# Variants of a minibinder against a bacterial STAS/SEC14 domain-containing protein

Target sequence: MKFEDSKYSRHLAYKKETFSFGTVYVTEHFLLSEFNEGIHVDNNIAKELVSRFSNVISKGIKIGYIANRYNSYSFDPQLWVDFNKDYDAFVASAIVTYSNFSYLNASLEKKFFNKSLKRCKSVEEAIEWVLNLEEFKTGINQN

Starting minibinder, 83 residues: NRPRFPWNRHIKNIEDFVDYLVDYVEDKRKSGEYSKEEAEELVEFFIELFEEAIEPDVYDDDEKRQIRKAVKRARRLLRRVRQ

Computed backbone of the complex, before any changes:
């Protein structure tokens, strides 16, 4: 299921950012990516993403990340090492997978990724999990 | 050390992934770009990856069987590299 087909696309305020390689949805508490079939995420794509979202990821705002891998694509896992070193914006990450090879790729990513990673069966599961993180349950003297 | 490994953008299943790994290692050994030790390190990295991926709560029985087959193929490759 794509984000725009989910109930959360009707219930959450979001901005849709379009690229030649896919779409990123920006919400108050998470970024959600849906990349195009057959792309390879490389350093050039990563630089474009950082450039477009620098004010979100560099302001110390607590935000989640969701990769909805509805389409099959690949990426260089070394990019996570470089990204985590320079930009430590995400409090948690979820990956929505639809095949066992996509899960194997996510396990490879986990070896390069030094933060919590949750595999989810649907976009709605991933969004519900992120929105219920303790970092986002705002109240007096929380965290 | 994590070895550099050029990712095929169209690899869509475990068998194709292991086929690519085998071909890559054998090519780099034949060309002399990888020493015996460098090839061992790469193959060992992927054996560890595959073994970690088969933890019980993630895959069904058919998927675990495919990953175990991939481990066996990678271990055979490791033995060939060590010879």
């Amino acid at each position: 299921m794509k984000f725009e087909d989910s109930k959360y696309s009707r219930h959450l305020a979001y901005k849709k950012e379009t690229f030649s390689f896919g779409t990123v949805y920006v919400t108050e508490h998470f970024l959600l990516s849906e990349f195009n079939e057959g792309i390879h995420v490389d350093n050039n794509i990563a630089k474009e993403l950082v450039s477009r979202f620098s004010n979100v990821i560099s302001k110390g705002i607590k935000i989640g990340y969701i990769a909805n891998r509805y389409n099959s694509y690949s990426f260089d896992p070394q990019l996570w090492v470089d990204f985590n070193k320079d930009y430590d914006a995400f409090v948690a990450s979820a990956i929505v997978t639809y095949s066992n090879f996509s899960y194997l790729n996510a396990s490879l990513e986990k070896k390069f990724f030094n933060k919590s990673l949750k595999r989810c069966k649907s976009v709605e599961e991933a969004i519900e999990w992120v929105l219920n993180l303790e970092e986002f349950k705002t109240g007096i003297n929380q965290n | 050390n994590r070895p550099r490994f050029p990712w095929n953008r169209h690899i869509k299943n475990i068998e194709d992934f292991v086929d690519y790994l085998v071909d890559y290692v054998e090519d780099k050994r034949k060309s002399g770009e990888y020493s015996k030790e460098e090839a061992e390190e790469l193959v060992e990295f992927f054996i560890e990856l595959f073994e970690e991926a088969i933890e019980p709560d993630v895959y069904d029985d058919d998927e675990k069987r495919q990953i175990r087959k991939a481990v066996k193929r990678a271990r055979r490759l490791l033995r060939r590299v060590r010879q």

The site on the target includes a helical stretch carrying N100, F101, Y103, L104, N105, S107, L108, K111 and F112. It also takes in loop residues G38 to H40 and Y73 to D76, helical residues P77, Q78 and D82, and R119 on a strand.

All structures and effects on binding described here come from computation, and none has been measured. Each trial alters the working design, meaning the best variant so far, and is compared with it.

## Trial 1: F50Y

F50Y, in the binder's second helix, leaves the modelled interaction about the same. The change adds a hydroxyl to an aromatic ring, but neither the starting design nor this variant can be placed reliably on the target, so there are no contacts to compare. F50 stays.

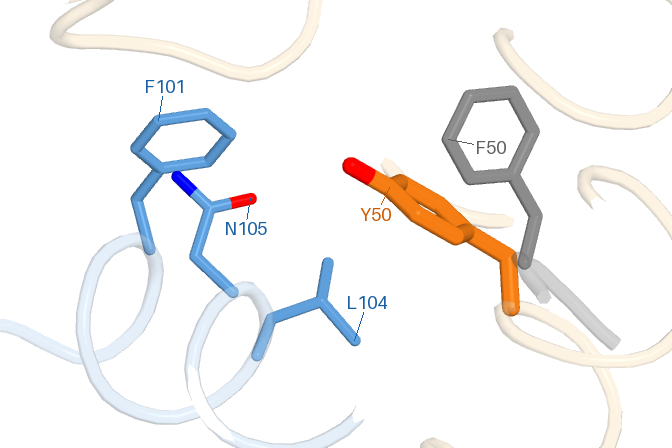
F50Y near target F101, L104 and N105, with the old side chain in gray, the new one in orange and target residues in blue. Each close-up shows one of several predicted models, with close polar atoms joined by dashes; the text goes by what most predictions agree on, which may be fewer bonds.

## Trial 2: L49V

With L49V, also in the second helix, expected affinity is essentially unchanged. Valine is shorter than leucine and generally less suited to a helix, but the binder still has no settled position from which to judge its fit. The change is dropped.

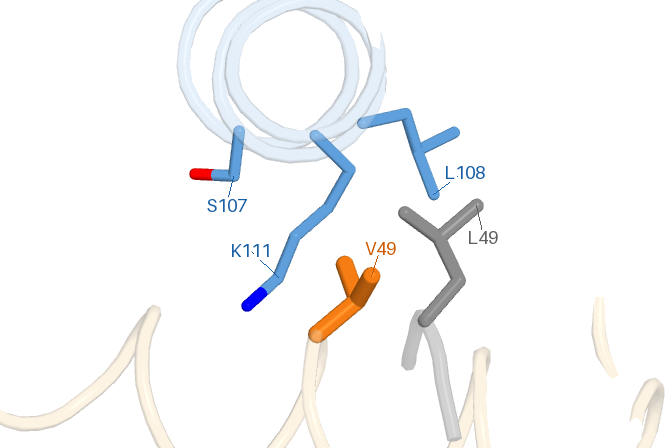
L49V beside target S107, L108 and K111.

## Trial 3: W7M+F17M

W7M+F17M makes the modelled interaction stronger, and the binder now takes up a well-defined position. Its M7, in the N-terminal loop, forms backbone hydrogen bonds to target H40 and D76 and rests against both of them and P77. Its M17, in the first helix, lies against target F101 and N105.

Flexible methionine may fit where a rigid ring does not, but this trial cannot say which change helps. Both enter the working design.

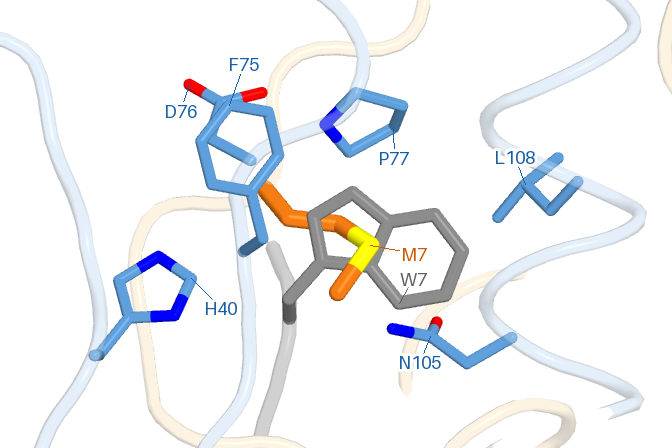
W7M among target H40, F75, D76, P77, N105 and L108.

## Trial 4: N8T+F45L

N8T+F45L is expected to reduce affinity sharply. Beforehand, the binder's loop residue N8 only grazes target H40, while its F45, in the second helix, sits against target L108, K111 and F112. Afterwards, the binder's placement is uncertain. Either a disturbed loop or the smaller side chain at 45 could be responsible, and the pair is rejected.

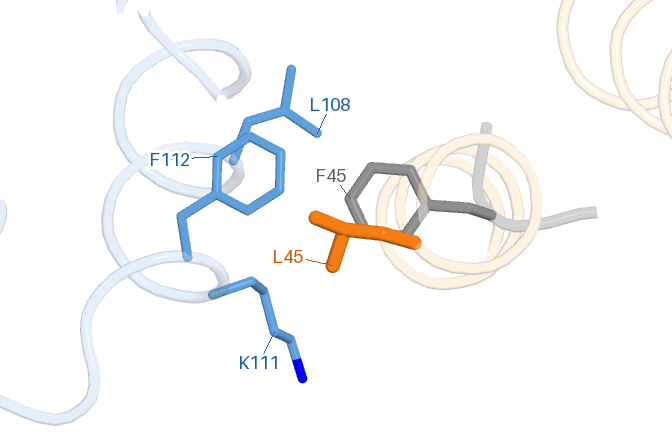
F45L next to target L108, K111 and F112.

## Trial 5: E52R+E63D

The modelled interaction gets weaker with E52R+E63D. In the working design, E52 in the second helix forms a salt bridge with target K111, and E63 in the third helix touches and hydrogen-bonds to target N100.

Arginine would put like charges together, and the shorter aspartate might fail to reach N100. Both explanations are plausible, but the changes come together and the variant has no dependable pose to inspect. The glutamates are retained.

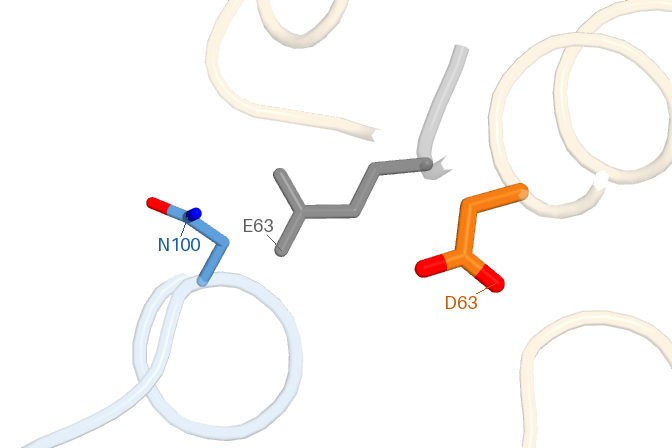
E63D beside target N100.

## Trial 6: N8Y+R9H

N8Y+R9H greatly weakens the modelled interaction. In the binder's N-terminal loop, N8 has only a marginal contact with target H40, and R9 makes a backbone hydrogen bond to it. With the new side chains, no clear binding arrangement emerges. The rings may crowd the loop or alter its shape, though neither can be singled out. The working design is unchanged.

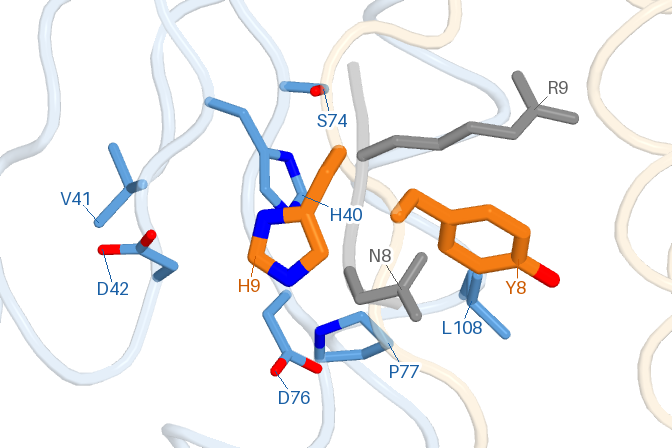
N8Y+R9H laid onto the earlier design's pose, near target H40, V41, D42, S74, D76, P77 and L108.

## Trial 7: H10L

H10L has no appreciable effect on predicted affinity. Histidine at this binder loop position touches target G38, Y73 and S74, whereas leucine keeps only G38. Packing also lapses between binder R2 and target K111, and between binder M17 and target N105. These contacts appear to be dispensable in this background, but leucine offers no advantage and H10 remains.

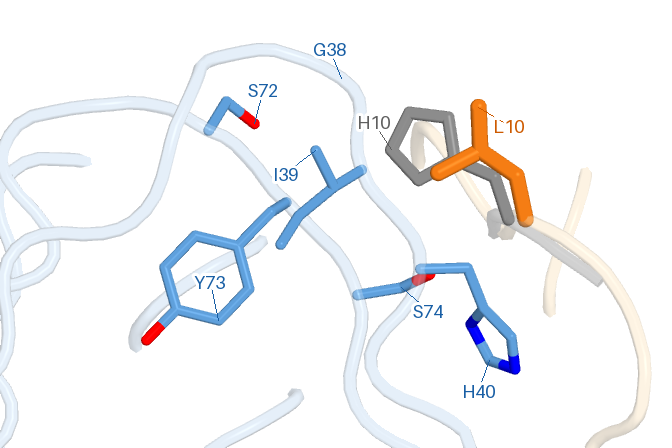
H10L with target G38, I39, H40, S72, Y73 and S74.

## Trial 8: P56E

P56E is expected to enhance affinity. The proline, in the loop between the binder's second and third helices, has no consistent partner on the target. Glutamate forms a salt bridge with target R119, and nearby binder Y59 gains contact with target L104.

At the other end of the interface, binder M7 stops packing against target H40 and D76, and binder R9 loses its backbone hydrogen bond to H40. The new charge pair, perhaps aided by a more flexible backbone, seems to outweigh those losses. P56E is carried forward.

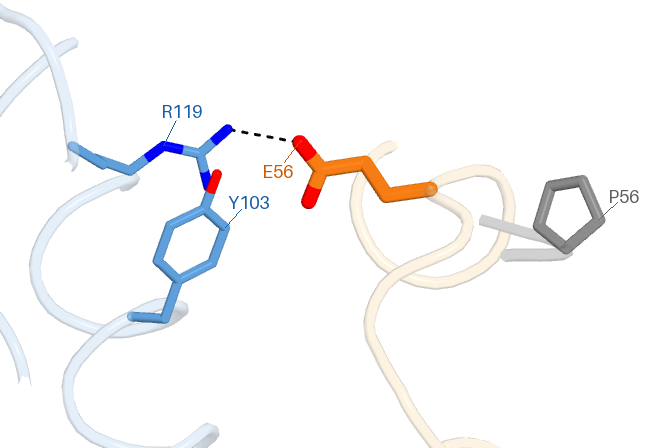
P56E near target Y103 and R119, with the old binder laid onto the new pose.

## Trial 9: F45E

With F45E, the modelled interaction gets weaker. Phenylalanine reaches target L108, K111 and F112, while glutamate touches only K111, and the binder shifts. Binder M17 and F50 gain packing around target L104, but binder F5 leaves target F112, and the salt bridges from binder E52 and E56 to target K111 and R119 break.

A carboxylate probably suits this largely nonpolar patch poorly, despite the nearby lysine. The change is discarded.

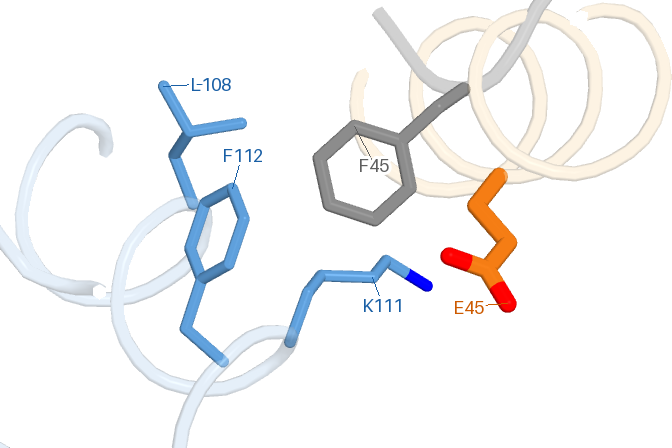
F45E with target L108, K111 and F112.

## Trial 10: F45L

F45L on its own makes the modelled interaction stronger. Like glutamate, leucine contacts only target K111, giving up L108 and F112. Here, however, binder E48 gains a salt bridge with K111, binder L49 trades contact with K111 for target L104, and binder V58 gains a backbone hydrogen bond to target N100.

A smaller side chain that remains nonpolar may let the second helix settle more favorably. F45L joins the working design. The result also casts suspicion on N8T in trial 4, although that background lacks P56E.

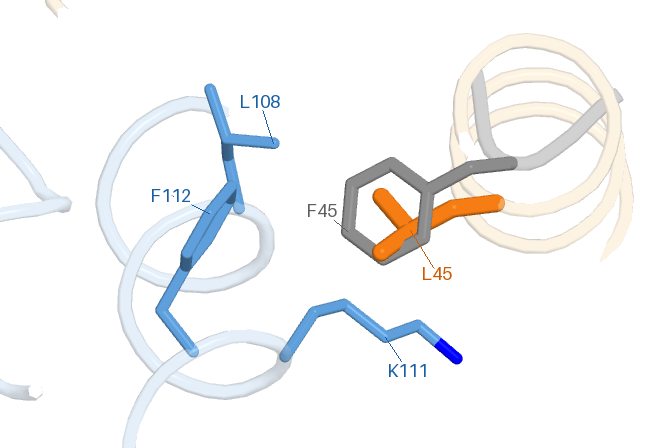
F45L beside target L108, K111 and F112.

## Trial 11: I11K

I11K is expected to reduce affinity. Isoleucine, in the binder's N-terminal loop, only brushes target F101, whereas lysine packs against it. Binder M7 also gains contact with target L108, but binder V58 loses its backbone hydrogen bond to target N100. That loss, or the cost of partly burying a charge, may outweigh the added packing. I11 is kept.

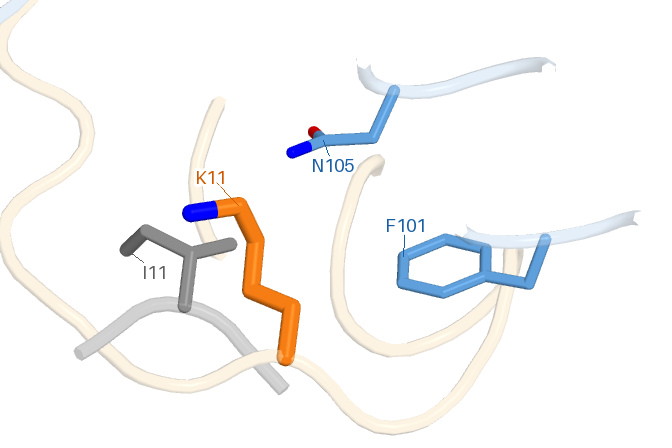
I11K near target F101 and N105.

## Trial 12: F46N

The modelled interaction becomes far weaker with F46N. Binder F46, in the second helix, rests on target L108, and the asparagine variant cannot be positioned with confidence. A small polar amide is a poor substitute for a ring against leucine, and it may also destabilize the binder's helix. F46 stays.

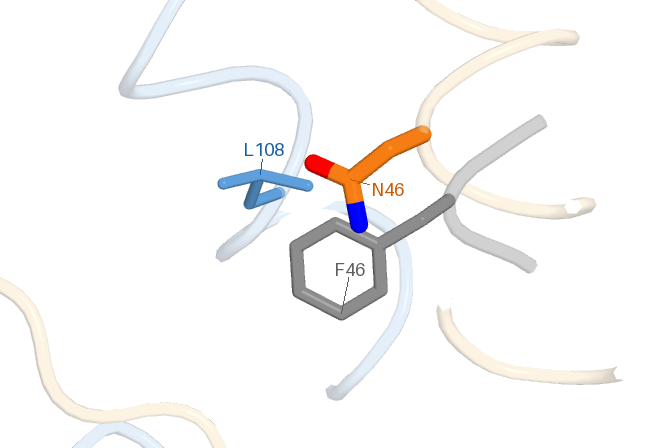
F46N next to target L108.

## Trial 13: E48D

E48D leaves expected affinity about where it is. Glutamate in the binder's second helix lies along target K111 and forms a salt bridge with it, while the shorter aspartate scarcely reaches it. This particular bridge seems to add little, perhaps because binder E52 pairs with the same lysine. The working design keeps E48.

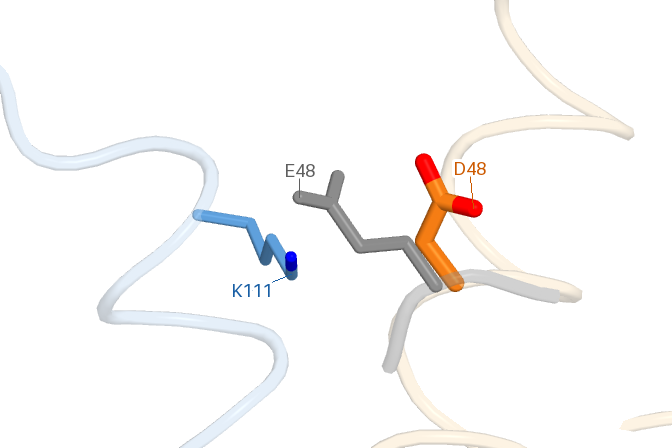
E48D beside target K111.

## Trial 14: N13M

N13M is expected to reduce affinity greatly. Binder N13 makes only glancing contact with target F101, yet with methionine the complex has no reliable arrangement. Target contacts do not explain the loss. N13 sits just before the first helix, where asparagine often caps the helix backbone, so a structural role is possible. The change is rejected.

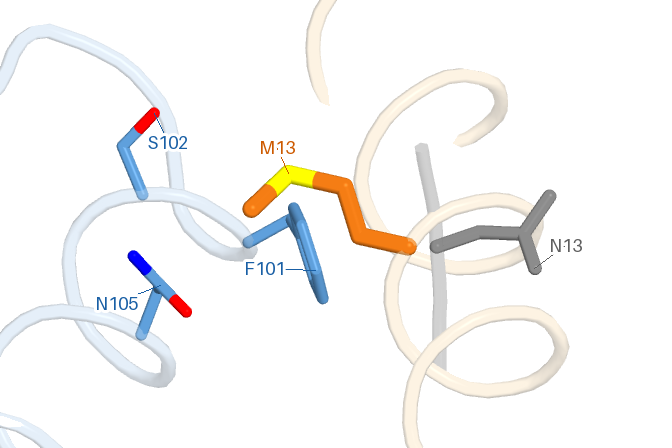
N13M laid onto the earlier design's pose, near target F101, S102 and N105.

## Trial 15: M7W

M7W, which restores the starting residue, strengthens the modelled interaction. By this stage methionine has just a backbone hydrogen bond to target H40 and packing against P77. Tryptophan keeps these, adds a backbone hydrogen bond to target D76, and spreads across H40, F75, D76, N105 and L108.

Its neighbors engage too: binder P6 meets target Q78, R9 regains its backbone bond to target H40, and H10 hydrogen-bonds to the backbone of target G38. Binder R2 and M17 lose packing with target F112 and N105, respectively. The broad indole ring probably anchors the loop by filling more of the site.

W7 is carried forward. In hindsight, F17M is the likelier source of the gain in trial 3, though it is not tested alone.

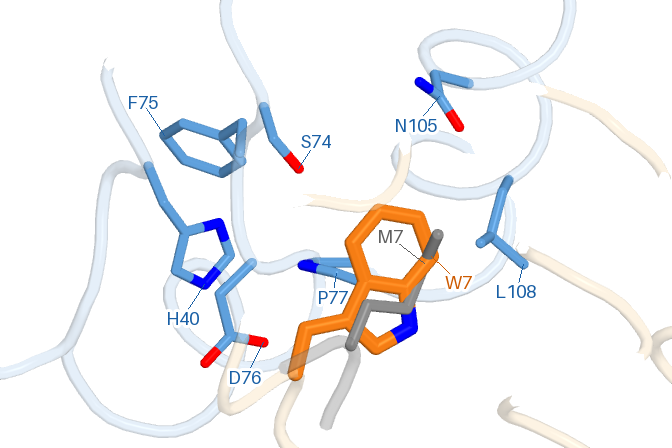
M7W among target H40, S74, F75, D76, P77, N105 and L108.

## Trial 16: P6L

P6L weakens the modelled interaction. Proline in the binder's loop touches target Q78, and leucine reaches D76 as well. Binder R2, F5 and H10 also pick up contacts, but W7 loses packing against target F75 and D76, and R9 loses its backbone bond to target H40. Proline's rigidity may hold the loop in the shape that seats W7, so the added contacts could be a poor exchange. P6 is retained.

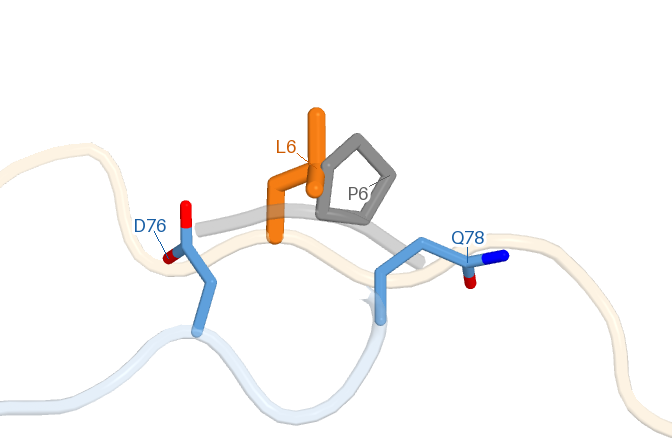
P6L beside target D76 and Q78.

## Trial 17: W7L+L49Y

W7L+L49Y is expected to reduce affinity by a wide margin. Of tryptophan's broad footprint, leucine at binder position 7 keeps only target P77. The loop also loses the salt bridge from its R4 to target D82, and the contacts of its F5 and P6 with target Q78.

Tyrosine at binder position 49 preserves leucine's packing against target L104, S107, L108 and K111, and adds a hydrogen bond to the L104 backbone. The contacts therefore point toward W7L, although the paired trial cannot clear L49Y. Neither is kept.

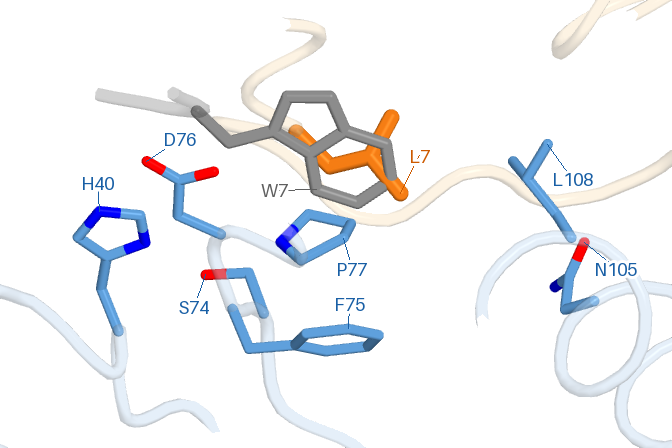
W7L with target H40, S74, F75, D76, P77, N105 and L108.

## The final design: F17M+F45L+P56E

The working design from trial 15 ranks highest in the series. Its modelled interaction is far stronger than that of the starting design, and its interface is predicted with confidence.

Final sequence: NRPRFPWNRHIKNIEDMVDYLVDYVEDKRKSGEYSKEEAEELVELFIELFEEAIEEDVYDDDEKRQIRKAVKRARRLLRRVRQ

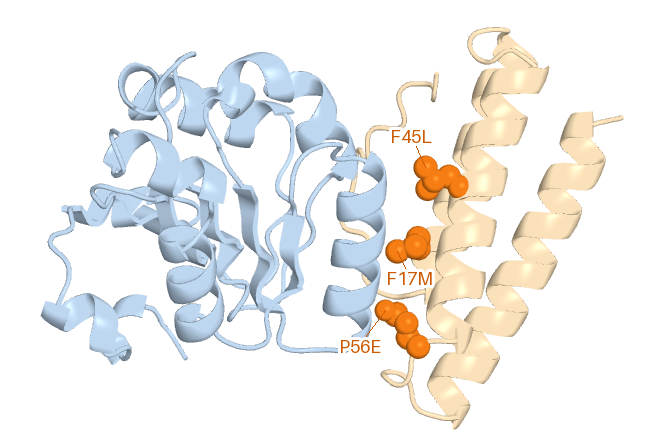
The whole final complex, with the target in pale blue, the binder in pale orange and the side chains of F17M+F45L+P56E as orange spheres.

## What the predictions favor

The predictions favor a binder loop that hydrogen-bonds along target H40, S74, D76 and Q78, with a large aromatic side chain at its center. Tryptophan does better than methionine at binder position 7, and proline better than leucine at 6.

Against the target's helical face, from F101 to F112, they favor nonpolar side chains of suitable size. Leucine outperforms both phenylalanine and glutamate at binder position 45, and phenylalanine far outperforms asparagine at 46. Binder I14, M17 and L49 complete this surface, though their individual contributions are less certain. Acidic binder residues meet the target's positive charges: E56 pairs with R119 and has the clearest support, while E52 and the more tolerant E48 pair with K111.

The changes to avoid are those that put a charge at binder position 45 or 11, as F45E and I11K do, or a small polar group at 46. The combinations W7L+L49Y and E52R+E63D are also disfavored. Finally, slight contact with the target does not make a position safe to change: the predictions favor keeping binder N13, and probably N8.